An exposed β-strand edge poses a two-part chemical problem. Its backbone amides and carbonyls need hydrogen-bond partners in the right register, while the side chains around it, a mix of greasy and charged, need neighbors worth giving up water for. The target here, a DipZ thioredoxin-like C-terminal domain-containing protein from Chloroflexota, offered such a site.

The target sequence was: MIYLEGSWYNGPESLRHGRETQDFEDYMLIRFSALSVNAVIKPDETDPAPYKVLVTLDGEYMTDANKGQDVVIEDDGRSFLVIDEPRLYAIVEAPTFGTYDLKLSSNSDDFDLYAFTFGVYESGI

The starting design, an 87-residue minibinder, was: DELVKALMEFARKYKMLLVIYIEPVDPKDPNKLYIELFAVKLEKDKDDKGKVKGTAKYKLEKIVDKKDLEENLVDLTKEMKEKVESN

The two are predicted to dock like this:
């Protein structure tokens, strides 16, 4: 199940976050049953400055135990994806199979999302 | 990156999000994988103004060898294109 709140639209090419805000108040919520989650995301080609996506799993910031390879934990404990090129981003690598709520929160109008993969196998796709 | 290219091209052309589930056919045998590929259309939620929800419009599924996973995902994306265009 995929649920979005805030300003989002189907752009000419992708699902796109439609406003710039100071805080990470607009979000995408994904409930999944898997070990891993990856997503194909890119920055806006006309303004390629990197942007961050705030990540929580079941309402908590991610840790070294469950974060994907592309998630960065900042000094204040918040966990982010840094989107700087079009590629597959590794977001979740959970230690146990389960049903989780992944929340991707955006403050950037450059956030373009194309695909998700959910896996119950060794990391990768 | 051939897979990433295929996934992006699909989403760009058909305005649908590809959602892919991958799991072992048998939990004790990691080399045989079951794939579900959904083409999901994102639409405004009539019951909750300002919100969007995804609806799966098309589904493909296949059992593959793990070593061929990426190649099969590219092929399934092409099959999904044909399925969308025939409807």
């Amino acid at each position: 199940m995929i649920y979005l709140e805030g300003s989002w639209y189907n752009g000419p090419e992708s699902l796109r976050h439609g406003r710039e805000t100071q805080d990470f108040e607009d979000y995408m919520l994904i409930r999944f049953s898997a070990l891993s989650v990856n997503a194909v995301i890119k920055p806006d080609e006309t303004d390629p400055a990197p942007y961050k996506v705030l990540v929580t799993l079941d309402g908590e910031y991610m840790t070294d135990a469950n974060k994907g390879q592309d998630v960065v934990i900042e000094d204040d404990g918040r966990s982010f994806l840094v989107i700087d090129e079009p590629r597959l981003y590794a977001i979740v690598e959970a230690p146990t199979f389960g049903t989780y709520d992944l929340k991707l929160s955006s403050n950037s109008d450059d956030f373009d999302l194309y695909a998700f993969t959910f896996g119950v196998y060794e990391s990768g796709i | 990156d051939e897979l990433v290219k295929a996934l992006m091209e699909f989403a760009r052309k058909y305005k649908m999000l590809l959602v892919i589930y991958i799991e072992p056919v048998d939990p004790k045998d990691p080399n045989k994988l079951y794939i579900e590929l959904f083409a999901v259309k994102l639409e405004k939620d009539k019951d909750d103004k300002g919100k969007v929800k995804g609806t799966a419009k098309y589904k493909l599924e296949k059992i593959v060898d793990k070593k061929d996973l990426e190649e099969n995902l590219v092929d399934l994306t092409k099959e999904m294109k044909e399925k969308v265009e025939s409807n």

All structures and outcomes here were computed, and none was measured at the bench.

In the starting model, the binder's first strand paired with the target's backbone from Phe116 to Val120. Its first helix lay across target Val40 and Tyr114, and its second helix met target Ile125. A script chose the edits, making each mutant from the running best. Edited positions always belong to the binder.

The first mutant was Leu3→Asn + Gly54→Ala. Leu3, in the first helix, had rested on target Ile125, while Gly54, in the third strand, grazed target Ile2. The predicted effect was weaker binding. Neither new residue held a steady contact, and binder Arg12 lost its bonds to target Glu13. A polar amide is a poor partner for isoleucine, though the added methyl at position 54 may also have mattered.

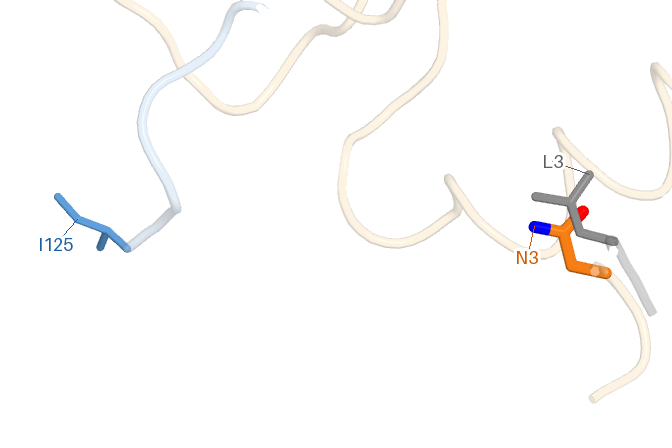
Leu3→Asn beside target Ile125, with the old side chain in gray, the new one in orange and the target in blue. In every panel, a dashed line is a polar contact in that particular model; the text goes by what most predictions agree on, which may be fewer bonds.

Leu33→Met changed a second-strand residue that lay against target Tyr121. Modeling suggested that the binder retained its affinity. Methionine reached the same ring, so one flexible hydrophobic side chain apparently stood in for another. The starting design remained the running best.

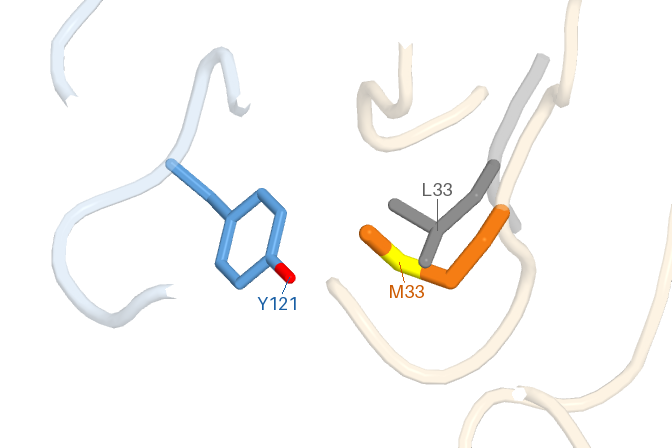
Leu33→Met with target Tyr121.

Ile22→Tyr + Pro24→Leu altered the end of the pairing strand. Ile22 had made backbone hydrogen bonds to target Phe118 and Val120 and touched Tyr121, and Pro24 had sat on target Val120. This binder was predicted to hold the target less avidly. Tyr22 kept the bonds and spread onto target Phe118, Gly119 and Ile125, but Leu24 found no lasting partner and binder Leu69 lost target Tyr121. The larger ring may have crowded its neighbors.

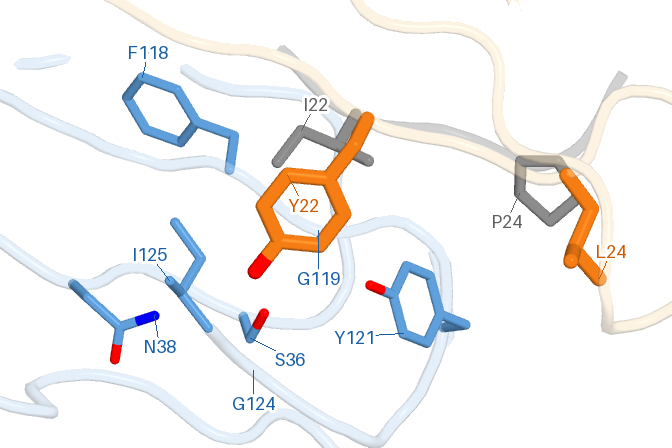
Ile22→Tyr + Pro24→Leu, with target residues including Phe118, Gly119, Tyr121 and Ile125.

Next came Ala11→Leu + Val19→Ala + Ile20→Val + Lys51→Ala. Ala11 had touched target Tyr114, Val19 and Ile20 had covered target Phe118 and Thr117, and the loop residue Lys51 had bonded to target Tyr3 and Glu5. Binding was expected to fall far below the running best. No reliable bound arrangement emerged, so there were no new contacts to interpret and no single edit to blame.

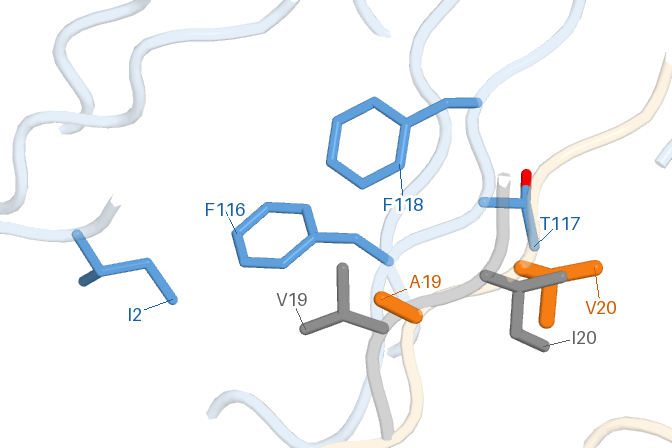
Ile20→Val and Val19→Ala, with target Ile2, Phe116, Thr117 and Phe118.

Ala11→Ser + Arg12→Lys changed the end of the first helix, where Ala11 met target Tyr114 and Arg12 formed salt bridges with target Glu13 and Glu45. The predicted interaction was preserved, and the running best stood. Ser11 still touched the tyrosine, and Lys12 stayed against Glu13 but without the salt bridges. Exposed ion pairs compete with water, which may explain why their loss cost so little.

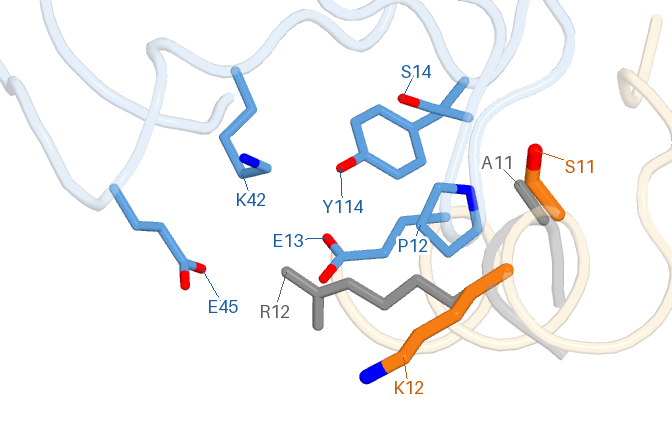
Arg12→Lys and Ala11→Ser, with target residues including Glu13, Glu45 and Tyr114.

The next mutant combined Met8→Ile + Leu18→Ile + Glu36→Gln + Asp48→Gly. Met8, in the first helix, had touched target Val40, Lys42, Pro86 and Tyr114, and Leu18 had paired with the backbone of target Phe116. Glu36 had no steady partner, and Asp48 brushed target Tyr3. The predicted result was stronger binding, and all four edits were carried forward. Ile8 kept its predecessor's contacts except Pro86, Ile18 kept the pairing, Gln36 stayed clear of the target, and Gly48 grazed target Leu4 and Trp8. Isoleucine favors strands and is less floppy than methionine, and removing acids may suit an acidic target, but the contributions could not be separated.

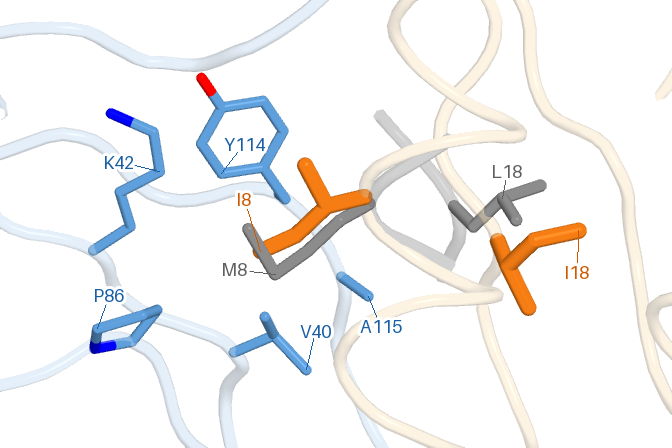
Met8→Ile and Leu18→Ile, with target Val40, Lys42, Pro86, Tyr114 and Ala115.

Ile20→Val + Val52→Thr + Leu69→Gln + Leu73→Tyr touched several hydrophobic spots. Ile20 had lain on target Thr117, the loop residue Val52 on target Ile2 and Leu4, and both second-helix leucines on target Ile125. Modeling pointed to a large loss of affinity. Val20 and Tyr73 kept their partners, and Gln69 added a hydrogen bond to target Tyr121, but Thr52 lost both its packing and its backbone bond with Ile2. Adding polar groups to greasy surfaces was a plausible cost.

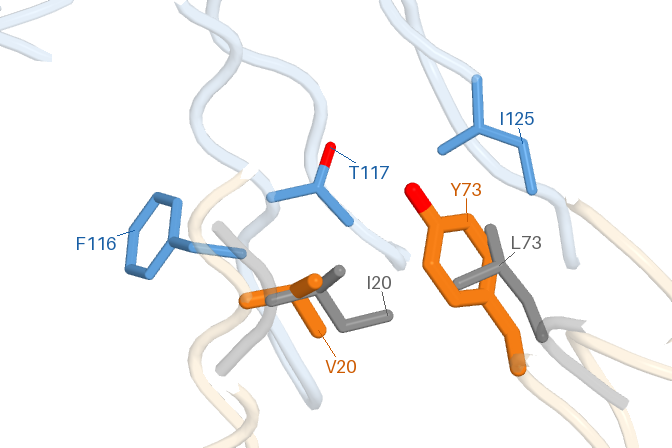
Ile20→Val and Leu73→Tyr, with target Phe116, Thr117 and Ile125.

Lys5→Arg + Pro24→Leu + Lys44→Leu + Lys51→Arg followed. Lys5 had no steady contact, Pro24 sat on target Val120, and Lys51 now only skimmed target Ile2 and Tyr3. The loop residue Lys44 had hydrogen-bonded to the backbone of target Tyr9, Gly11 and Ser14. This binder was predicted to bind much as before, and it was not kept. The arginines added little, Leu24 met target Tyr121, and Leu44 nestled against target Leu4, Trp8, Tyr9 and Leu15. Hydrophobic burial may have repaid the lost hydrogen bonds.

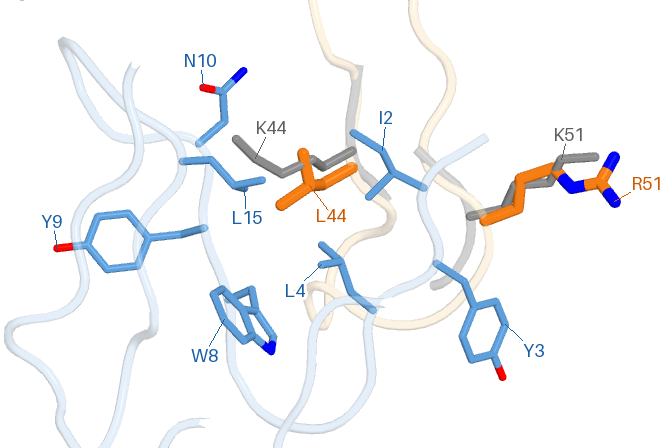
Lys44→Leu and Lys51→Arg, with target residues including Tyr3, Leu4, Trp8, Tyr9 and Leu15.

In Lys15→Asn + Lys81→Asp, the first lysine sat in a loop against target Pro12, and the second, in the second helix, had no steady target contact. Binding was expected to stay level, leaving the running best in place. Asn15 still touched Pro12 and hydrogen-bonded to the backbone of target Gly11, while Asp81 remained uninvolved. A shorter polar side chain seemed adequate here.

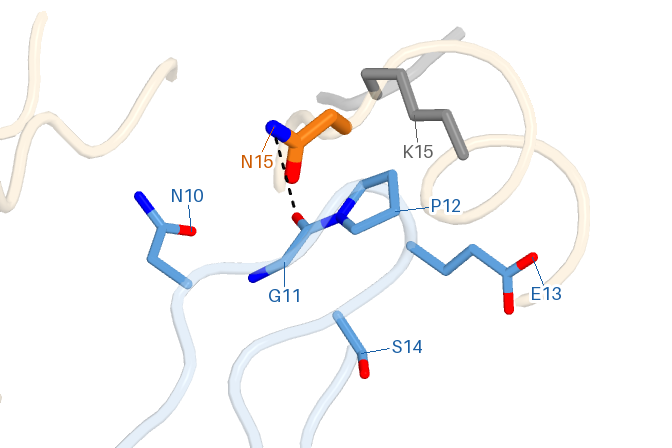
Lys15→Asn beside the target loop from Asn10 to Ser14.

Arg12→Lys was then made alone. In the running best, Arg12 hydrogen-bonded to target Tyr114 and sat close to the like charge of target Lys42. The modeled interaction was strengthened, and the edit was kept. Lys12 was still near Lys42, but it lay along Tyr114 and formed a salt bridge with target Glu45. The slimmer side chain probably placed its charge better. The same edit had been neutral alongside Ser11 in the earlier design, where that bridge did not form, so context seemed to matter.

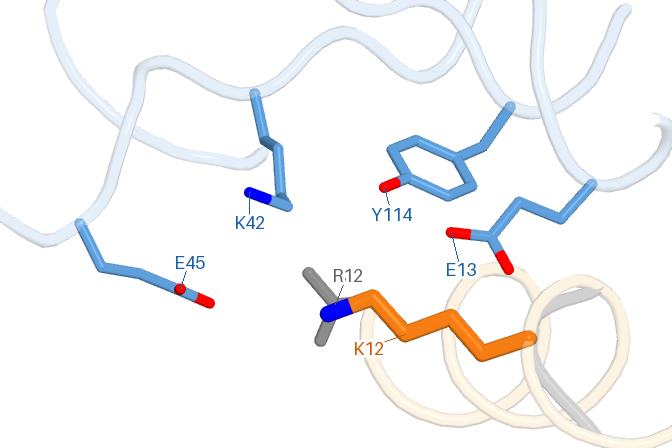
Arg12→Lys with target Glu13, Lys42, Glu45 and Tyr114.

Lys15→Gly + Lys51→Arg revisited two loops. Lys15 by now had a salt bridge to target Glu13 as well as its contact with Pro12, while Lys51 brushed the target's N-terminus. The computed effect was weaker binding. Gly15 made only a backbone bond with Pro12, and Arg51 grazed target Tyr3. Since Arg51 had appeared in a neutral mutant, glycine was the likelier cause: unlike asparagine, it offers no side chain and loosens the loop.

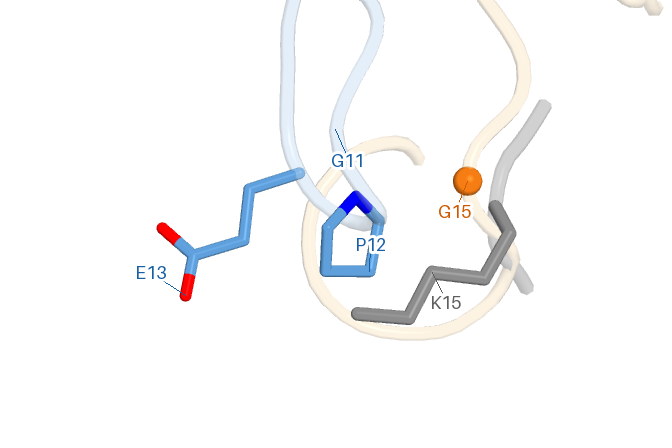
Lys15→Gly with target Gly11, Pro12 and Glu13.

Ile8→Met + Ile18→Phe changed the helix residue on target Val40, Lys42 and Tyr114, and the strand residue paired with target Phe116. Modeling suggested a steep drop in affinity. Met8 regained target Pro86 and Phe18 kept the backbone pairing, but binder Lys12 came off target Tyr114 and binder Leu7 off target Ala115. The bulky ring may have disturbed the seating of the helix, although methionine could have shared the blame.

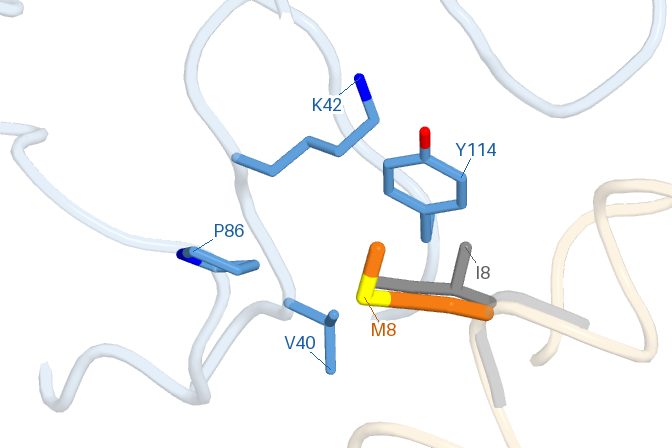
Ile8→Met with target Val40, Lys42, Pro86 and Tyr114.

Leu17→Phe + Leu73→Ile came next. Leu17, at the start of the pairing strand, had touched target Glu13, Leu15 and Tyr114, while Leu73 only just reached target Ile125. This binder was predicted to bind more avidly, and it became the running best. Phe17 kept those partners and added target Ser14, Leu113, Ala115 and Phe116. Ile73 settled onto Ile125, and binder Leu42 gained a backbone bond with target Pro12. The ring appeared to fill the space between the target's loop and strand, though either edit could have helped.

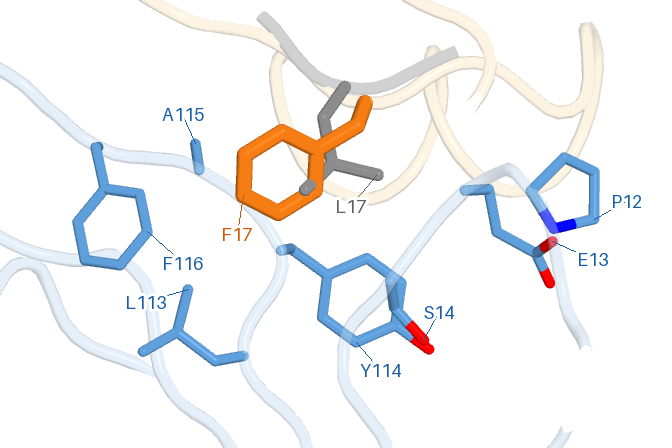
Leu17→Phe between target residues Pro12 to Ser14 and Leu113 to Phe116.

The following mutant was Met16→Ala + Leu42→Tyr + Lys66→Glu + Glu70→Gln. Leu42, in the second strand, had fitted against target Pro12, Ser14 and Leu15. Met16 grazed target Pro12 and Glu13, Lys66 grazed target Ser123, and Glu70 rested on target Ile125. Binding was expected to decrease sharply. Ala16 bonded to the Pro12 backbone, Glu66 bonded to Ser123 and Gln70 stayed on Ile125, but Tyr42 retained only Leu15, and binder Lys15 lost its salt bridge. Tyrosine may have been too large to sit against this loop.

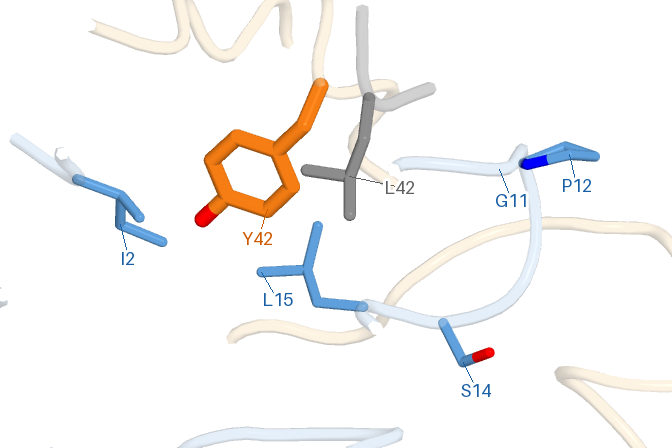
Leu42→Tyr with target Ile2, Gly11, Pro12, Ser14 and Leu15.

Ile20→Thr + Val52→Met replaced the residue on target Thr117 and the one that gripped target Ile2 and Leu4. The predicted interaction was badly undermined. Thr20 kept its contacts, but Met52 lost the backbone bond to Ile2 and merely brushed its surroundings. The binder shifted, pulling its Ile8 off target Lys42. Methionine's length may have spoiled a compact fit, and threonine made the pairing strand more polar.

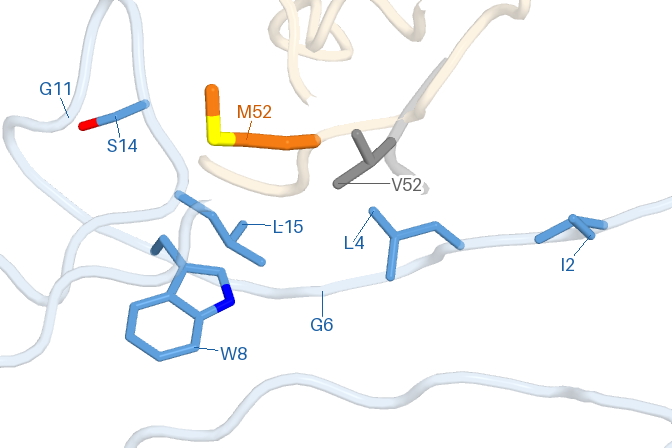
Val52→Met, with target residues including Ile2, Leu4, Trp8 and Leu15.

Leu69→Ile altered a second-helix contact with target Ile125. Predicted binding was neither stronger nor weaker, and the edit was not kept. Ile69 touched the same residue, suggesting that this spot tolerated either branching pattern.

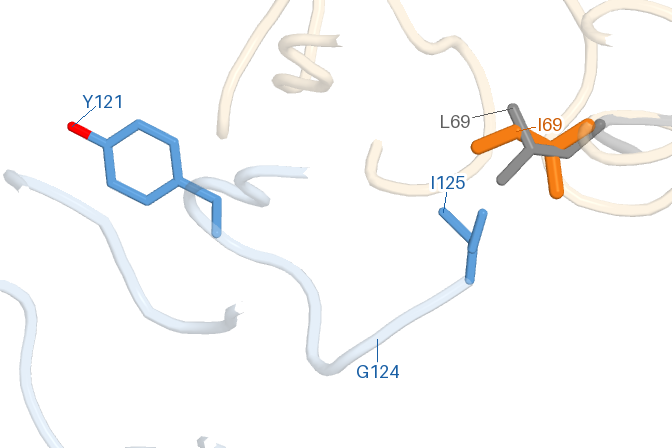
Leu69→Ile with target Tyr121, Gly124 and Ile125.

In Lys12→Arg + Ile18→Tyr + Ile20→Leu + Tyr21→Val, Lys12 had bridged to target Glu45, and the three strand residues had covered target Ala115, Thr117 and Phe118, respectively. Modeling suggested that the binder lost much of its affinity. Arg12 kept the bridge and Leu20 its contacts, but Tyr18 left Ala115 and Val21 scarcely reached Phe118. The backbone pairing survived, so poorer side-chain packing was a reasonable suspect.

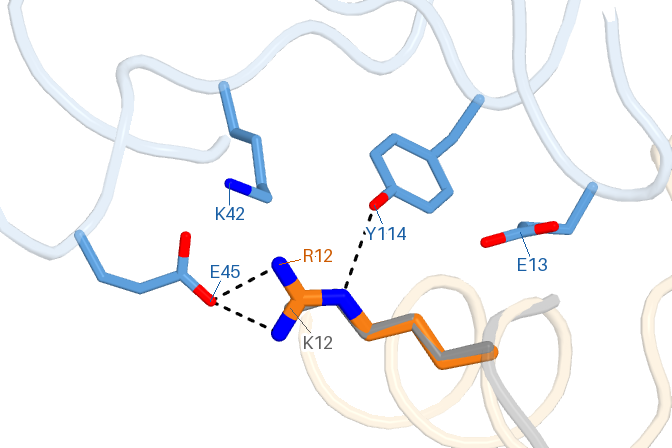
Lys12→Arg with target Glu13, Lys42, Glu45 and Tyr114.

Lys51→His + Val52→Glu changed the loop beside the target's first strand, where Lys51 made glancing contacts and Val52 held target Ile2 and Leu4. This binder was predicted to bind far less avidly. His51 hydrogen-bonded to target Tyr3, while Glu52 moved its backbone bond from Ile2 to Leu4 and lost the packing, and the whole binder shifted. A carboxylate was probably a poor match for these hydrophobic side chains.

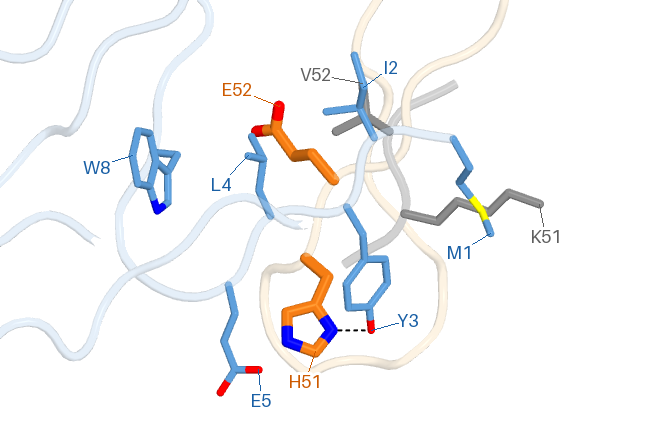
Val52→Glu and Lys51→His, with target Met1 to Glu5 and Trp8.

Ile8→Thr + Met16→Gln changed the helix residue on target Val40, Lys42 and Tyr114, along with a loop residue that skimmed target Pro12 and Glu13. Binding was expected to drop well below the running best. Gln16 behaved much like methionine, but Thr8 kept only Tyr114. Threonine shares isoleucine's branching but is smaller and polar, so it probably left the patch poorly covered.

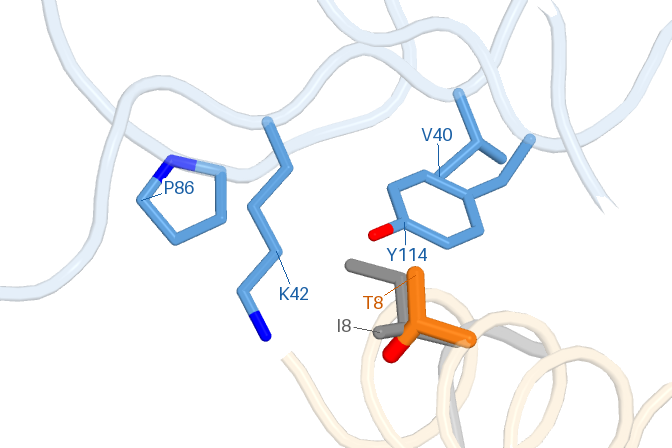
Ile8→Thr with target Val40, Lys42, Pro86 and Tyr114.

The best design overall therefore carried Met8→Ile + Arg12→Lys + Leu17→Phe + Leu18→Ile + Glu36→Gln + Asp48→Gly + Leu73→Ile. It was predicted to bind far better than the start, with a confidently modeled interface.

Its sequence was: DELVKALIEFAKKYKMFIVIYIEPVDPKDPNKLYIQLFAVKLEKDKDGKGKVKGTAKYKLEKIVDKKDLEENIVDLTKEMKEKVESN

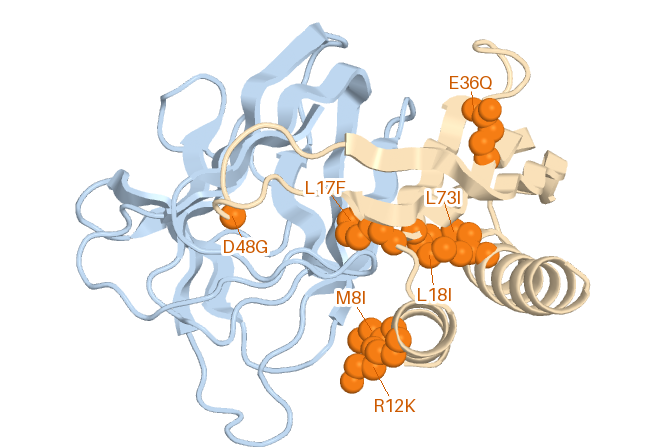
The final complex, with the target in pale blue, the binder in pale orange and the side chains that differ from the start as orange spheres.

The predictions favored a binder that paired with the target's backbone from Phe116 to Val120 through Ile18, Ile20 and Ile22, with Val19 and Tyr21 covering target Phe118. An aromatic ring suited binder position 17, between the target's Glu13 loop and Tyr114. On the first helix, they favored isoleucine at 8 over target Val40, and lysine at 12 within reach of target Glu45, the only gain traced to a single edit.

Around that core, the models favored the binder's compact Val52 on target Ile2 and Leu4, its Leu42 against the target's Pro12 loop, and aliphatic residues at 69 and 73 on target Ile125. Binder position 15 accepted lysine or asparagine, and positions 33 and 69 accepted conservative hydrophobic swaps.

The choices to avoid, by these predictions, were aromatics at binder positions 18, 22 and 42, glycine at 15, polar residues at 3 and 8, and the replacements tried for Ile20 and Val52. Each came bundled with other edits, so those warnings remained inferences. Throughout, a close hydrophobic fit seemed to count for more than an added hydrogen bond.